The target is the phage gp6-like head-tail connector protein.

Target sequence: MVVTLKEAKQYLRVDSSDEDESIVQFMCTAECLILDVSRRSAEELEAYEDIVRTAELYAIAYLYEHREEANHRAMTETLKYLLFSVRKEAF

Starting nanobody sequence: EVQLLESGGGEVQPGGSLRLSCAASGFIDRNDFMSWYRQAPGKQREWVSTIRARGKTYYAESVKGRFTISRDNAKNTLYLQMSSLRAEDTAVYYCAKLEKPPGGGPLFPDPKIYWGQGTLVTVKP

Here is the predicted structure of the unmutated complex.
């Protein structure tokens, strides 16, 4: 994926390293979700850098603000809209 | 199910180096994430480093520049190369594997985390 830890922290307006573990976990989770929603490999997604960056930052910020929620369906539906143009059809 | 076994710990002088290994039994998906954690006596477990399946690495600020995480997918093995060791690096080191949920769905249910049993690293004062 294209978002760096520095980039994610700047987007979240986090200045310290105290939450680096959590933010890295959110970054990894966002990557998993983007791979699942787009139905593409990480290699294929390299051609869609701008859209992937937007989706990645959205998911990271969502998880950061909603980390105690059990269900993130709203996030997943938004990711489907953001990734619509890059999504690989199943059939 | 994955089982994780750490090795390579031991005693070392300040400024010294060690390489830790974590052998995995069972399947490791190339999209899984693997991490190192450590727990010093009387302290909470703290994150050390994470490697993504594609090789991108992340480090806690306290170890950045001194530790290098890597993996050998053919051997199902995670490594932590530690250098410039300091007394505050003394801890039991654990490897961990984060697996995405079955079926490739959203975060729900939460990703499963597998832990090793740990290997002790002692940096003499």
């Amino acid at each position: 994926m294209v978002v760096t830890l520095k980039e994610a922290k700047q987007y979240l307006r986090v200045d310290s390293s105290d939450e680096d573990e959590s933010i890295v976990q959110f970054m990894c989770t966002a990557e998993c979700l983007i791979l699942d929603v787009s139905r593409r490999s990480a290699e294929e997604l390299e051609a869609y850098e701008d859209i992937v960056r937007t989706a990645e930052l959205y998911a990271i910020a969502y998880l950061y603000e909603h980390r105690e929620e059990a269900n993130h369906r709203a996030m997943t539906e938004t990711l489907k809209y953001l990734l619509f143009s890059v999504r690989k059809e199943a059939f | 199910e994955v089982q994780l076994l750490e090795s390579g710990g031991g005693e070392v002088q300040p400024g010294g180096s060690l390489r830790l290994s974590c052998a995995a039994s069972g399947f490791i998906d190339r999209n899984d994430f693997m991490s190192w954690y450590r727990q010093a006596p009387g302290k909470q477990r703290e994150w050390v480093s994470t490697i993504r399946a594609r090789g991108k690495t992340y480090y806690a600020e306290s170890v950045k520049g001194r530790f290098t995480i890597s993996r050998d997918n053919a051997k199902n093995t995670l490594y932590l190369q530690m250098s410039s060791l300091r007394a505050e690096d003394t801890a039991v080191y654990y490897c961990a594997k984060l697996e995405k949920p079955p079926g490739g769905g959203p975060l729900f249910p939460d990703p499963k985390i597998y832990w090793g049993q740990g290997t002790l690293v002692t940096v003499k004062p």

All the structures and binding outcomes here come from computation, and none has been measured.

The first trial makes two mutations, p.Tyr58Leu/p.Lys100His, in the starting nanobody, which serves as the reference until a better design replaces it. Tyr58 in CDR2 rests against the target's Val24 and Met27, while Lys100 in CDR3 grazes its Cys32. Predicted binding is reduced. The variant cannot be placed reliably on the target, so losing the aromatic ring is only a possible explanation.

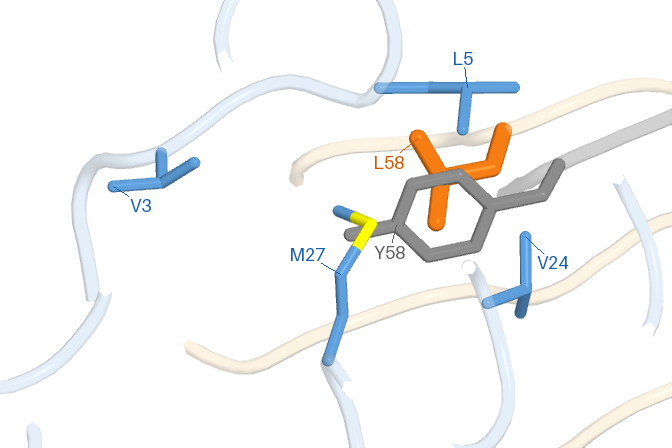
The p.Tyr58Leu site near target Val24 and Met27, with the old side chain gray, the new one orange and target residues blue. These views use one predicted model apiece and draw its polar contacts as dashes; the description keeps to bonds found in a majority of the models.

Trial 2 tries p.Asn31Tyr/p.Lys56Ile/p.Lys100Val. Asn31 in CDR1 has no stable partner, Lys56 in CDR2 brushes target Met1 and Val3, and Lys100 just reaches target Cys32. Predicted affinity rises, and this becomes the reference. Tyr31 lies against the target's Cys32 and Leu35 and hydrogen-bonds to its Asp36. Ile56 meets target Val2, Val100 covers target Cys32, and binder Arg52 gains a salt bridge to target Glu56. Hydrophobic side chains probably suit these nonpolar patches better, though no single mutation can take the credit.

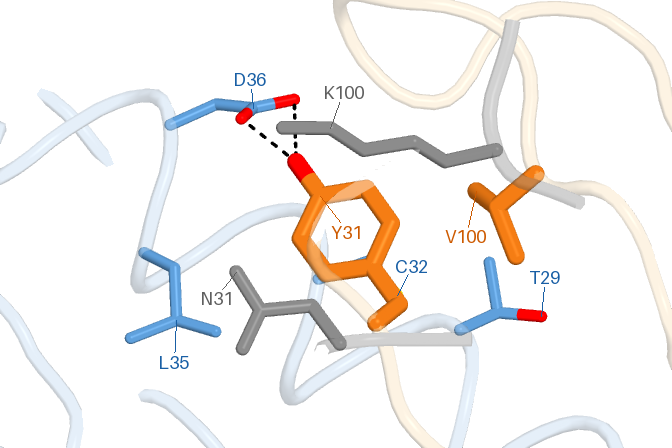
Mutations p.Asn31Tyr/p.Lys100Val beside target Thr29, Cys32, Leu35 and Asp36.

In trial 3, p.Ala53Phe/p.Pro106Ser changes two lightly engaged residues: Ala53 in CDR2, near target Glu31, and Pro106 in CDR3, near target Glu69, Ala70 and His72. The pair is expected to hurt. Phe53 finds no lasting contact and Ser106 stays peripheral, while the salt bridge to target Glu56 and some packing on target Cys32 and Val2 disappear. A bulky ring may unsettle CDR2, but the two effects cannot be separated.

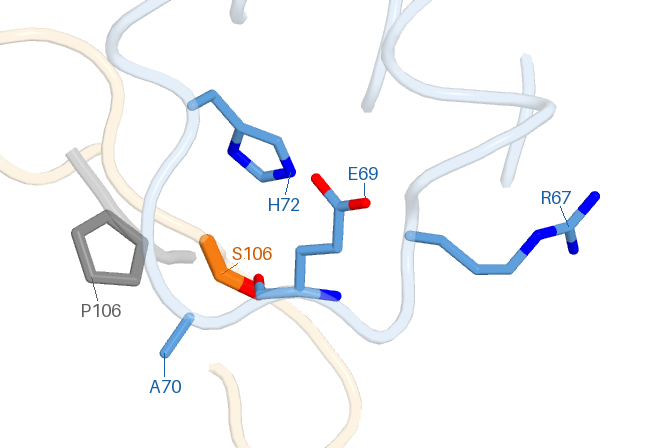
The p.Pro106Ser site with target Arg67, Glu69, Ala70 and His72.

Trial 4 is p.Gly104Arg, at a CDR3 glycine that skims target Leu33 and Asp36. Computed binding goes down. Despite that nearby acid, arginine finds no steady partner. The nanobody shifts, bringing Pro106 onto target Arg73 but breaking the hydrogen bond from Tyr31 to target Asp36. Glycine may permit a loop shape that larger residues disfavor.

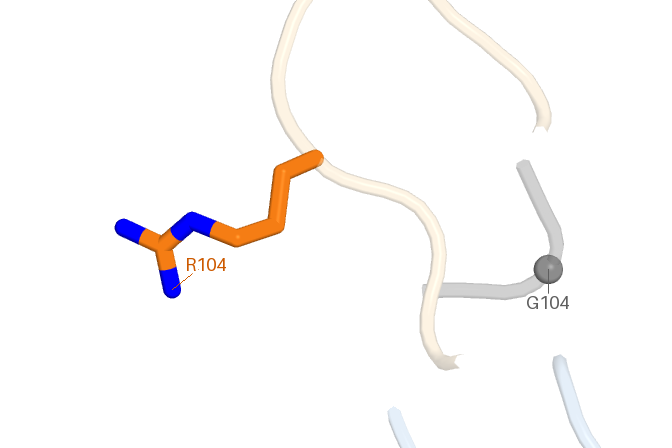
The p.Gly104Arg site, with the old binder overlaid on the new pose and no target residue close enough to draw.

Trial 5, p.Pro102Leu/p.Gly104Val, changes the same glycine along with a CDR3 proline that has no regular target contact. Predicted affinity falls. In a shifted pose, Leu102 reaches target Cys32 and Leu33, and binder Phe108 gains packing on target Thr29 and a backbone hydrogen bond with target Ala70. Val104 is unengaged, however, and Tyr31 again loses its hydrogen bond. The added contacts may not repay the cost of reshaping the loop.

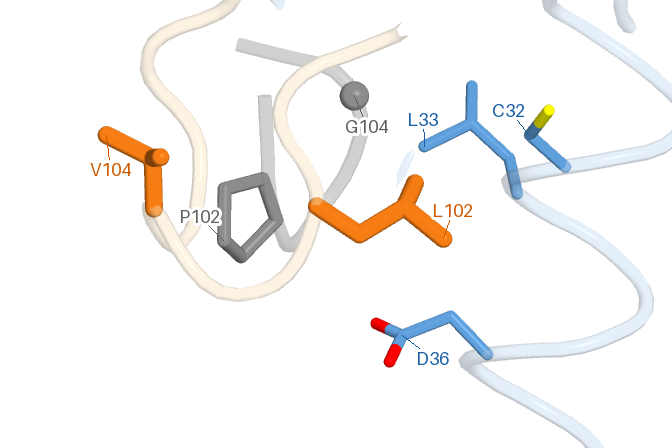
Mutations p.Pro102Leu/p.Gly104Val near target Cys32, Leu33 and Asp36.

In trial 6, p.Arg54Ser removes a CDR2 arginine that forms salt bridges with the target's Glu31 and Glu46 and leans on its Ala42. Predicted binding is essentially unchanged, so the reference stays. Ser54 makes no stable contact, the pose moves, and binder Tyr31 and Ile56 lose interactions. The contacts do not explain why this costs so little, although exposed salt bridges often contribute less than they appear to.

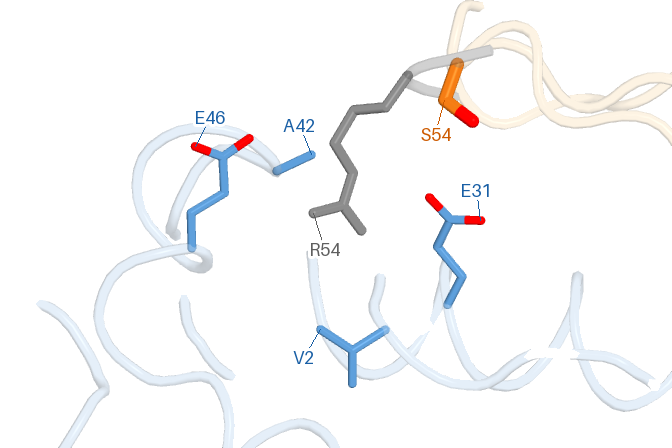
The p.Arg54Ser site with target Val2, Glu31, Ala42 and Glu46.

Trial 7 puts p.Gly104Lys at the glycine bordering target Leu33 and Asp36. The mutation is predicted to be harmful. Lysine has no consistent partner, and the nanobody repositions, with Pro106 on target Arg73 and Phe108 on target Thr29. Charged and nonpolar replacements have now both accompanied a shift and a setback, suggesting that glycine's small size or flexibility matters.

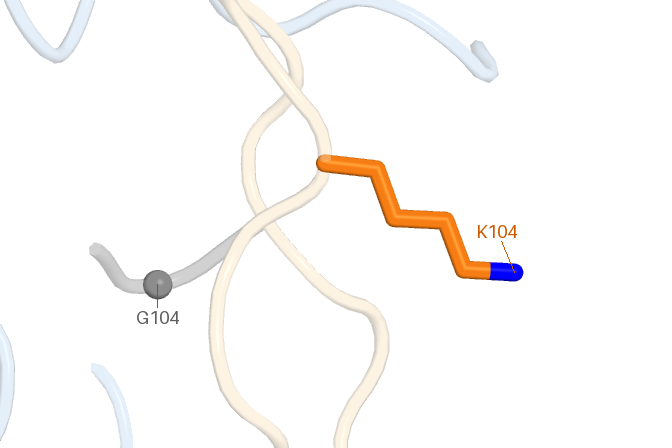
The p.Gly104Lys site, with the old binder overlaid on the new pose and no target residue within drawing range.

Trial 8 combines p.Phe33Gly/p.Arg52Tyr/p.Ile113Asp. Phe33 in CDR1 covers target Cys28 and Cys32. Arg52 in CDR2 lies on target Cys28 and pairs with target Glu31 and Glu56, while Ile113 in CDR3 brushes target Gln25. Predicted affinity falls sharply, and no dependable pose emerges. Stripping away the Phe33 ring is a plausible cause, but any of the three could contribute.

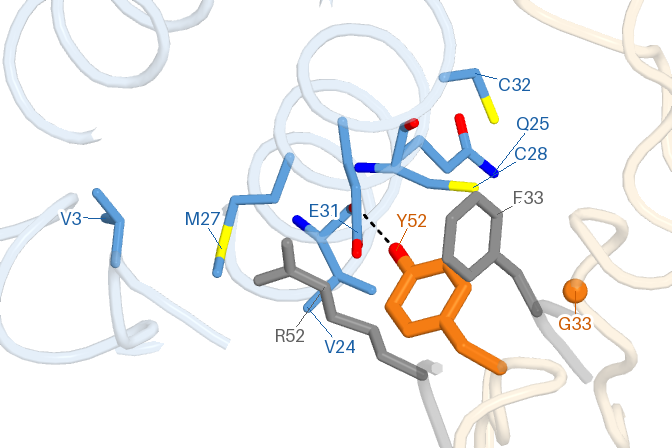
Mutations p.Phe33Gly/p.Arg52Tyr with target residues including Cys28, Glu31 and Cys32.

Trial 9, p.Tyr31Arg, replaces the tyrosine that touches the target's Cys32 and Leu35 and hydrogen-bonds to its Asp36. The swap is predicted to be harmless, but is not kept. Arg31 retains the Cys32 contact and forms a salt bridge with Asp36, while the pose shifts and binder Arg52 loses target Glu56. The gains and losses seem to cancel.

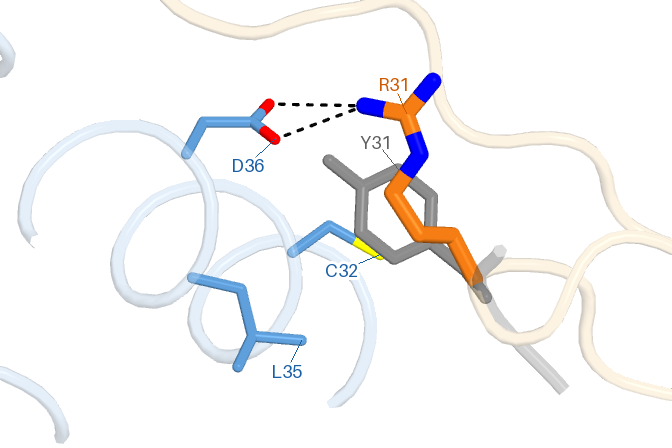
The p.Tyr31Arg site beside target Cys32, Leu35 and Asp36.

In trial 10, p.Phe33Asp alone alters the ring over target Cys28 and Cys32. Computed binding goes down steeply. There is no trustworthy pose to inspect, but a short, charged side chain is probably a poor substitute on this nonpolar patch, especially with the target's acidic Glu31 nearby.

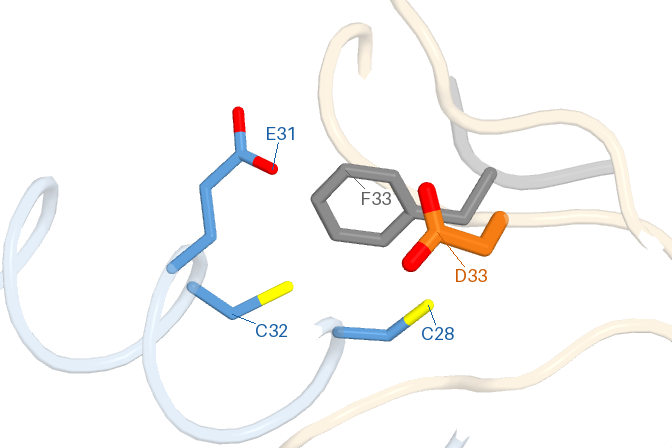
The p.Phe33Asp site with target Cys28, Glu31 and Cys32.

Trial 11 tests p.Arg54Phe, at the arginine that reaches target Glu31, Ala42 and Glu46. Predicted binding is reduced. Phe54 settles on target Leu35, but binder Phe33 loses target Cys32 and Ile56 loses target Val2. Since serine was tolerated here, accommodating the ring seems a likelier problem than losing the charge.

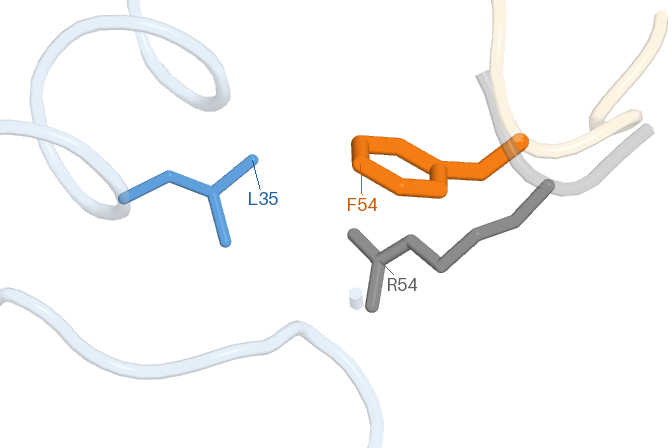
The p.Arg54Phe site near target Leu35, with the old binder overlaid on the new pose.

Trial 12 introduces p.Arg52Ser/p.Phe108Leu. Arg52 lies against target Cys28 and Glu31, with salt bridges to Glu31 and Glu56, whereas Phe108 in CDR3 only grazes target Arg67. Predicted binding is greatly improved, making this the reference. Ser52 keeps the Cys28 contact and hydrogen-bonds to Glu31, and in the shifted pose the backbones of binder Ala53 and Arg54 bond to that glutamate too. Phe33 trades target Cys32 for Gln25, and Leu108 has no steady partner. The small serine probably lets CDR2 close around Glu31, though its effect is not isolated.

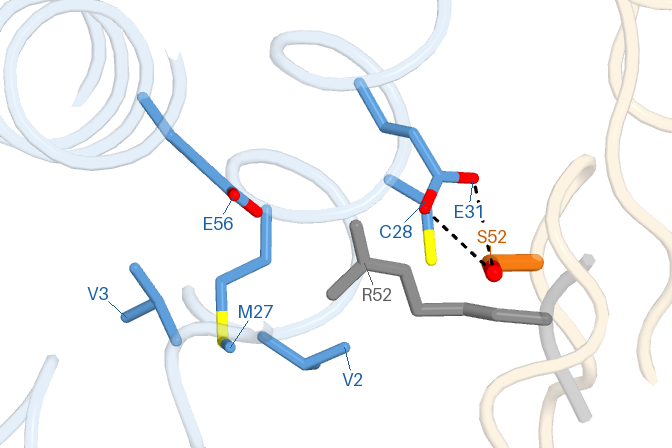
The p.Arg52Ser site with target residues including Cys28, Glu31 and Glu56.

Trial 13 applies p.Ala53Phe on its own, now that the alanine's backbone bonds to target Glu31. Predicted affinity falls. Phe53 hardly reaches the glutamate, and the neighboring backbone bond from Arg54 also goes, as does some packing by Ile56 and Tyr58. A new salt bridge from binder Arg30 to target Asp36 does not compensate. As trial 3 suggested, this turn seems to have little room for a ring.

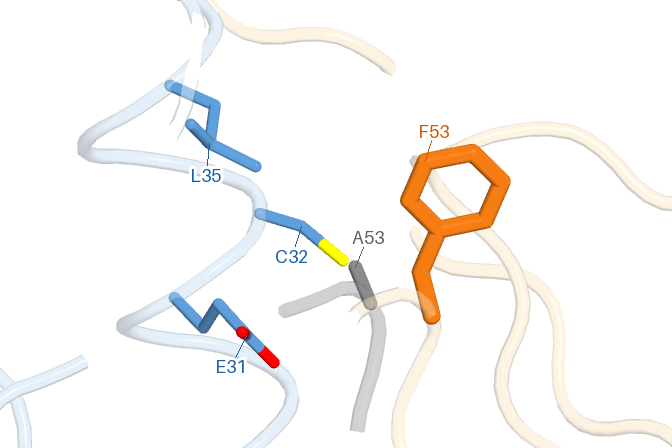
The p.Ala53Phe site beside target Glu31, Cys32 and Leu35.

In trial 14, p.Gly103Leu adds a side chain to a CDR3 residue whose backbone hydrogen-bonds to target Asp36. Computed binding holds about level, and the reference keeps its glycine. Leu103 preserves the bond and nestles against target Leu33, Asp36, Val37 and Thr76. There is evidently space here, but the contacts do not reveal why filling it brings no gain.

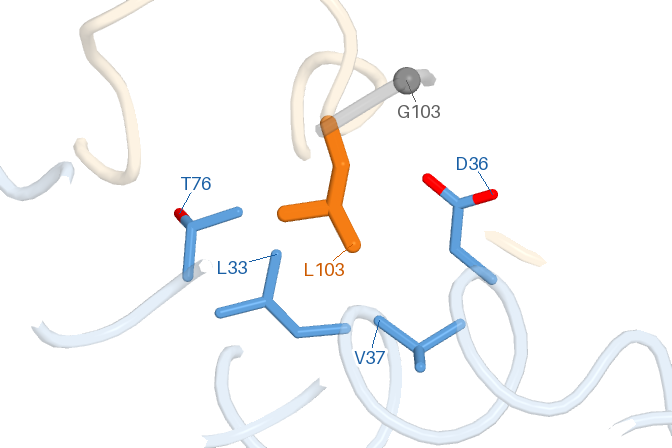
The p.Gly103Leu site among target Leu33, Asp36, Val37 and Thr76.

Trial 15 makes p.Phe33Leu/p.Tyr58Phe/p.Asp110Leu. Phe33 sits on target Gln25 and Cys28, Tyr58 spans target Leu5, Val24, Met27 and Cys28, and Asp110 in CDR3 has no stable contact. Predicted binding is strongly reduced. Leu33 keeps only Cys28, Phe58 gives up Leu5 and Cys28 for target Met1, and Leu110 stays unengaged. The hydrogen bonds from binder positions 52 to 54 to target Glu31 all vanish, hinting that the surrounding packing holds that turn in place.

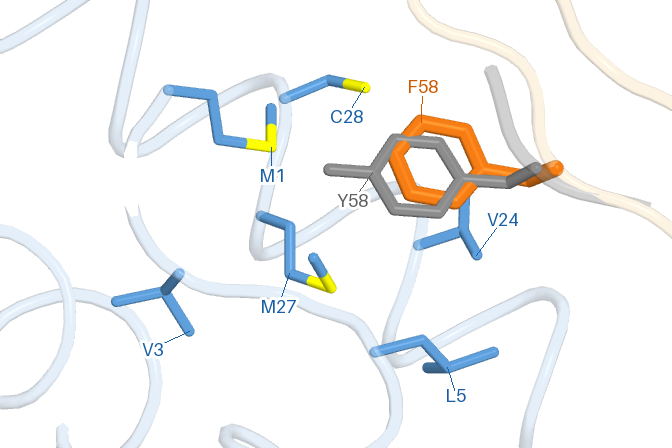
The p.Tyr58Phe site with target residues including Met1, Val24 and Met27.

Trial 16, p.Tyr58Phe/p.Gly105Ile, changes the same tyrosine together with a CDR3 glycine that skims target Thr76. The combination is expected to hurt. Phe58 loses target Cys28, and although Ile105 reaches target Leu33, Tyr31 loses its bond to target Asp36 and Val100 leaves target Thr29. Either the missing hydroxyl or a less flexible CDR3 could be responsible.

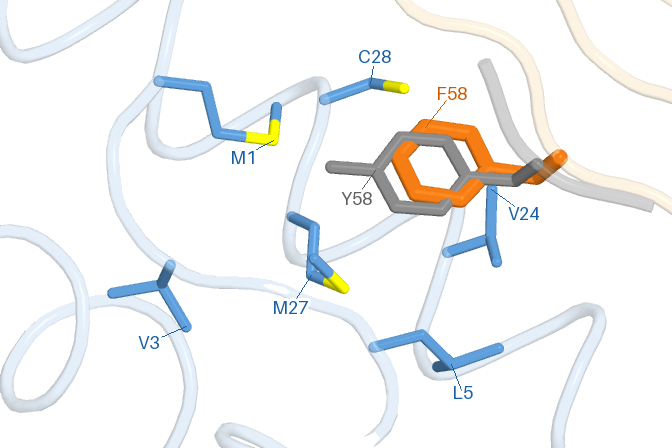
The p.Tyr58Phe site with target residues including Leu5, Val24, Met27 and Cys28.

In trial 17, p.Phe33His puts a different ring at the position touching target Gln25 and Cys28. Computed binding goes down. His33 holds Cys28 but not Gln25, while Tyr31 gains target Cys32 and loses its bond to target Asp36. In line with the other replacements here, the site appears to prefer a large, nonpolar aromatic side chain.

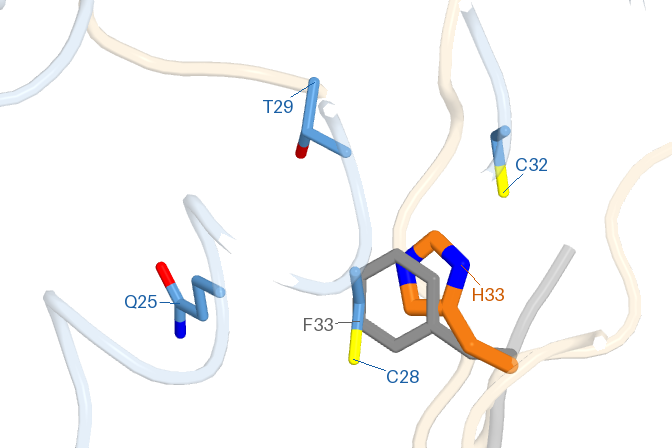
The p.Phe33His site near target Gln25, Cys28, Thr29 and Cys32.

Trial 18 repeats p.Arg54Ser on the current reference, where Arg54 rests on target Glu31 and Ala42 and bonds to Glu31 through its backbone. Predicted affinity rises, and the mutation is kept. Ser54 retains the backbone bond and adds one from its hydroxyl to the same glutamate. Ile56 moves from target Val2 to Met1, and Tyr31 gains target Leu35 while losing its hydrogen bond to target Asp36. This mutation was neutral in trial 6, so its benefit probably depends on CDR2 already being seated around Glu31.

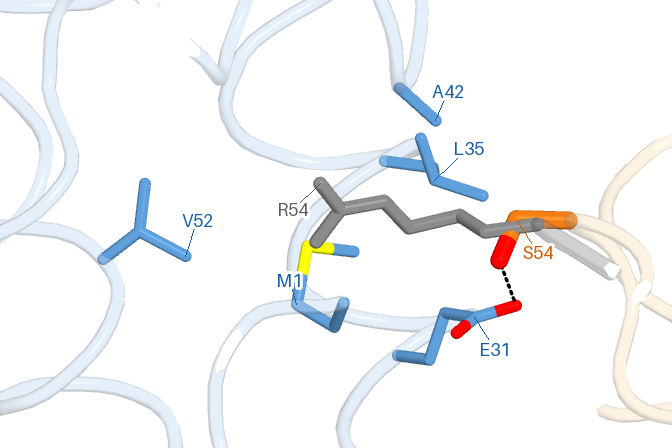
The p.Arg54Ser site with target residues including Glu31, Leu35 and Ala42.

The best design overall carries p.Asn31Tyr/p.Arg52Ser/p.Arg54Ser/p.Lys56Ile/p.Lys100Val/p.Phe108Leu. Its predicted binding is greatly improved over the start, and its interface is modelled with confidence.

Final sequence: EVQLLESGGGEVQPGGSLRLSCAASGFIDRYDFMSWYRQAPGKQREWVSTISASGITYYAESVKGRFTISRDNAKNTLYLQMSSLRAEDTAVYYCAKLEVPPGGGPLLPDPKIYWGQGTLVTVKP

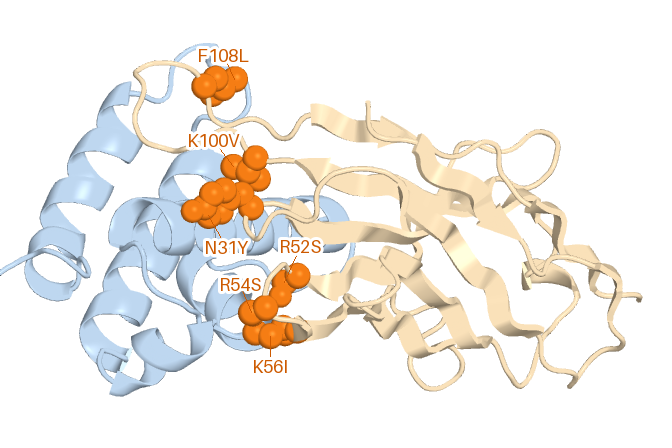
The whole final complex, with the target pale blue, the binder pale orange and side chains that differ from the start as orange spheres.

Against this target, the predictions favor hydrophobic packing along the helix from Asp20 to Asp36, with a compact polar turn around its Glu31. The binder's Ser52, Ala53 and Ser54 supply that turn through backbone and hydroxyl hydrogen bonds. Beside it, they favor Phe33 over target Gln25 and Cys28, and probably Tyr58 over target Leu5, Val24, Met27 and Cys28, though that tyrosine was never changed alone.

Tyr31, Ile56 and Val100 extend the packing as a group, and position 31 also tolerated arginine facing target Asp36. The binder's Tyr37, Trp47 and Thr50 contact the target around Glu21 and Val24, but their preferences are untested.

The predictions argue against shrinking Phe33 or making it polar, putting bulky rings at binder positions 53 or 54, and replacing Gly104. They also give little reason to chase extra salt bridges or CDR3 contacts for their own sake: a close fit around target Glu31 appears to matter more.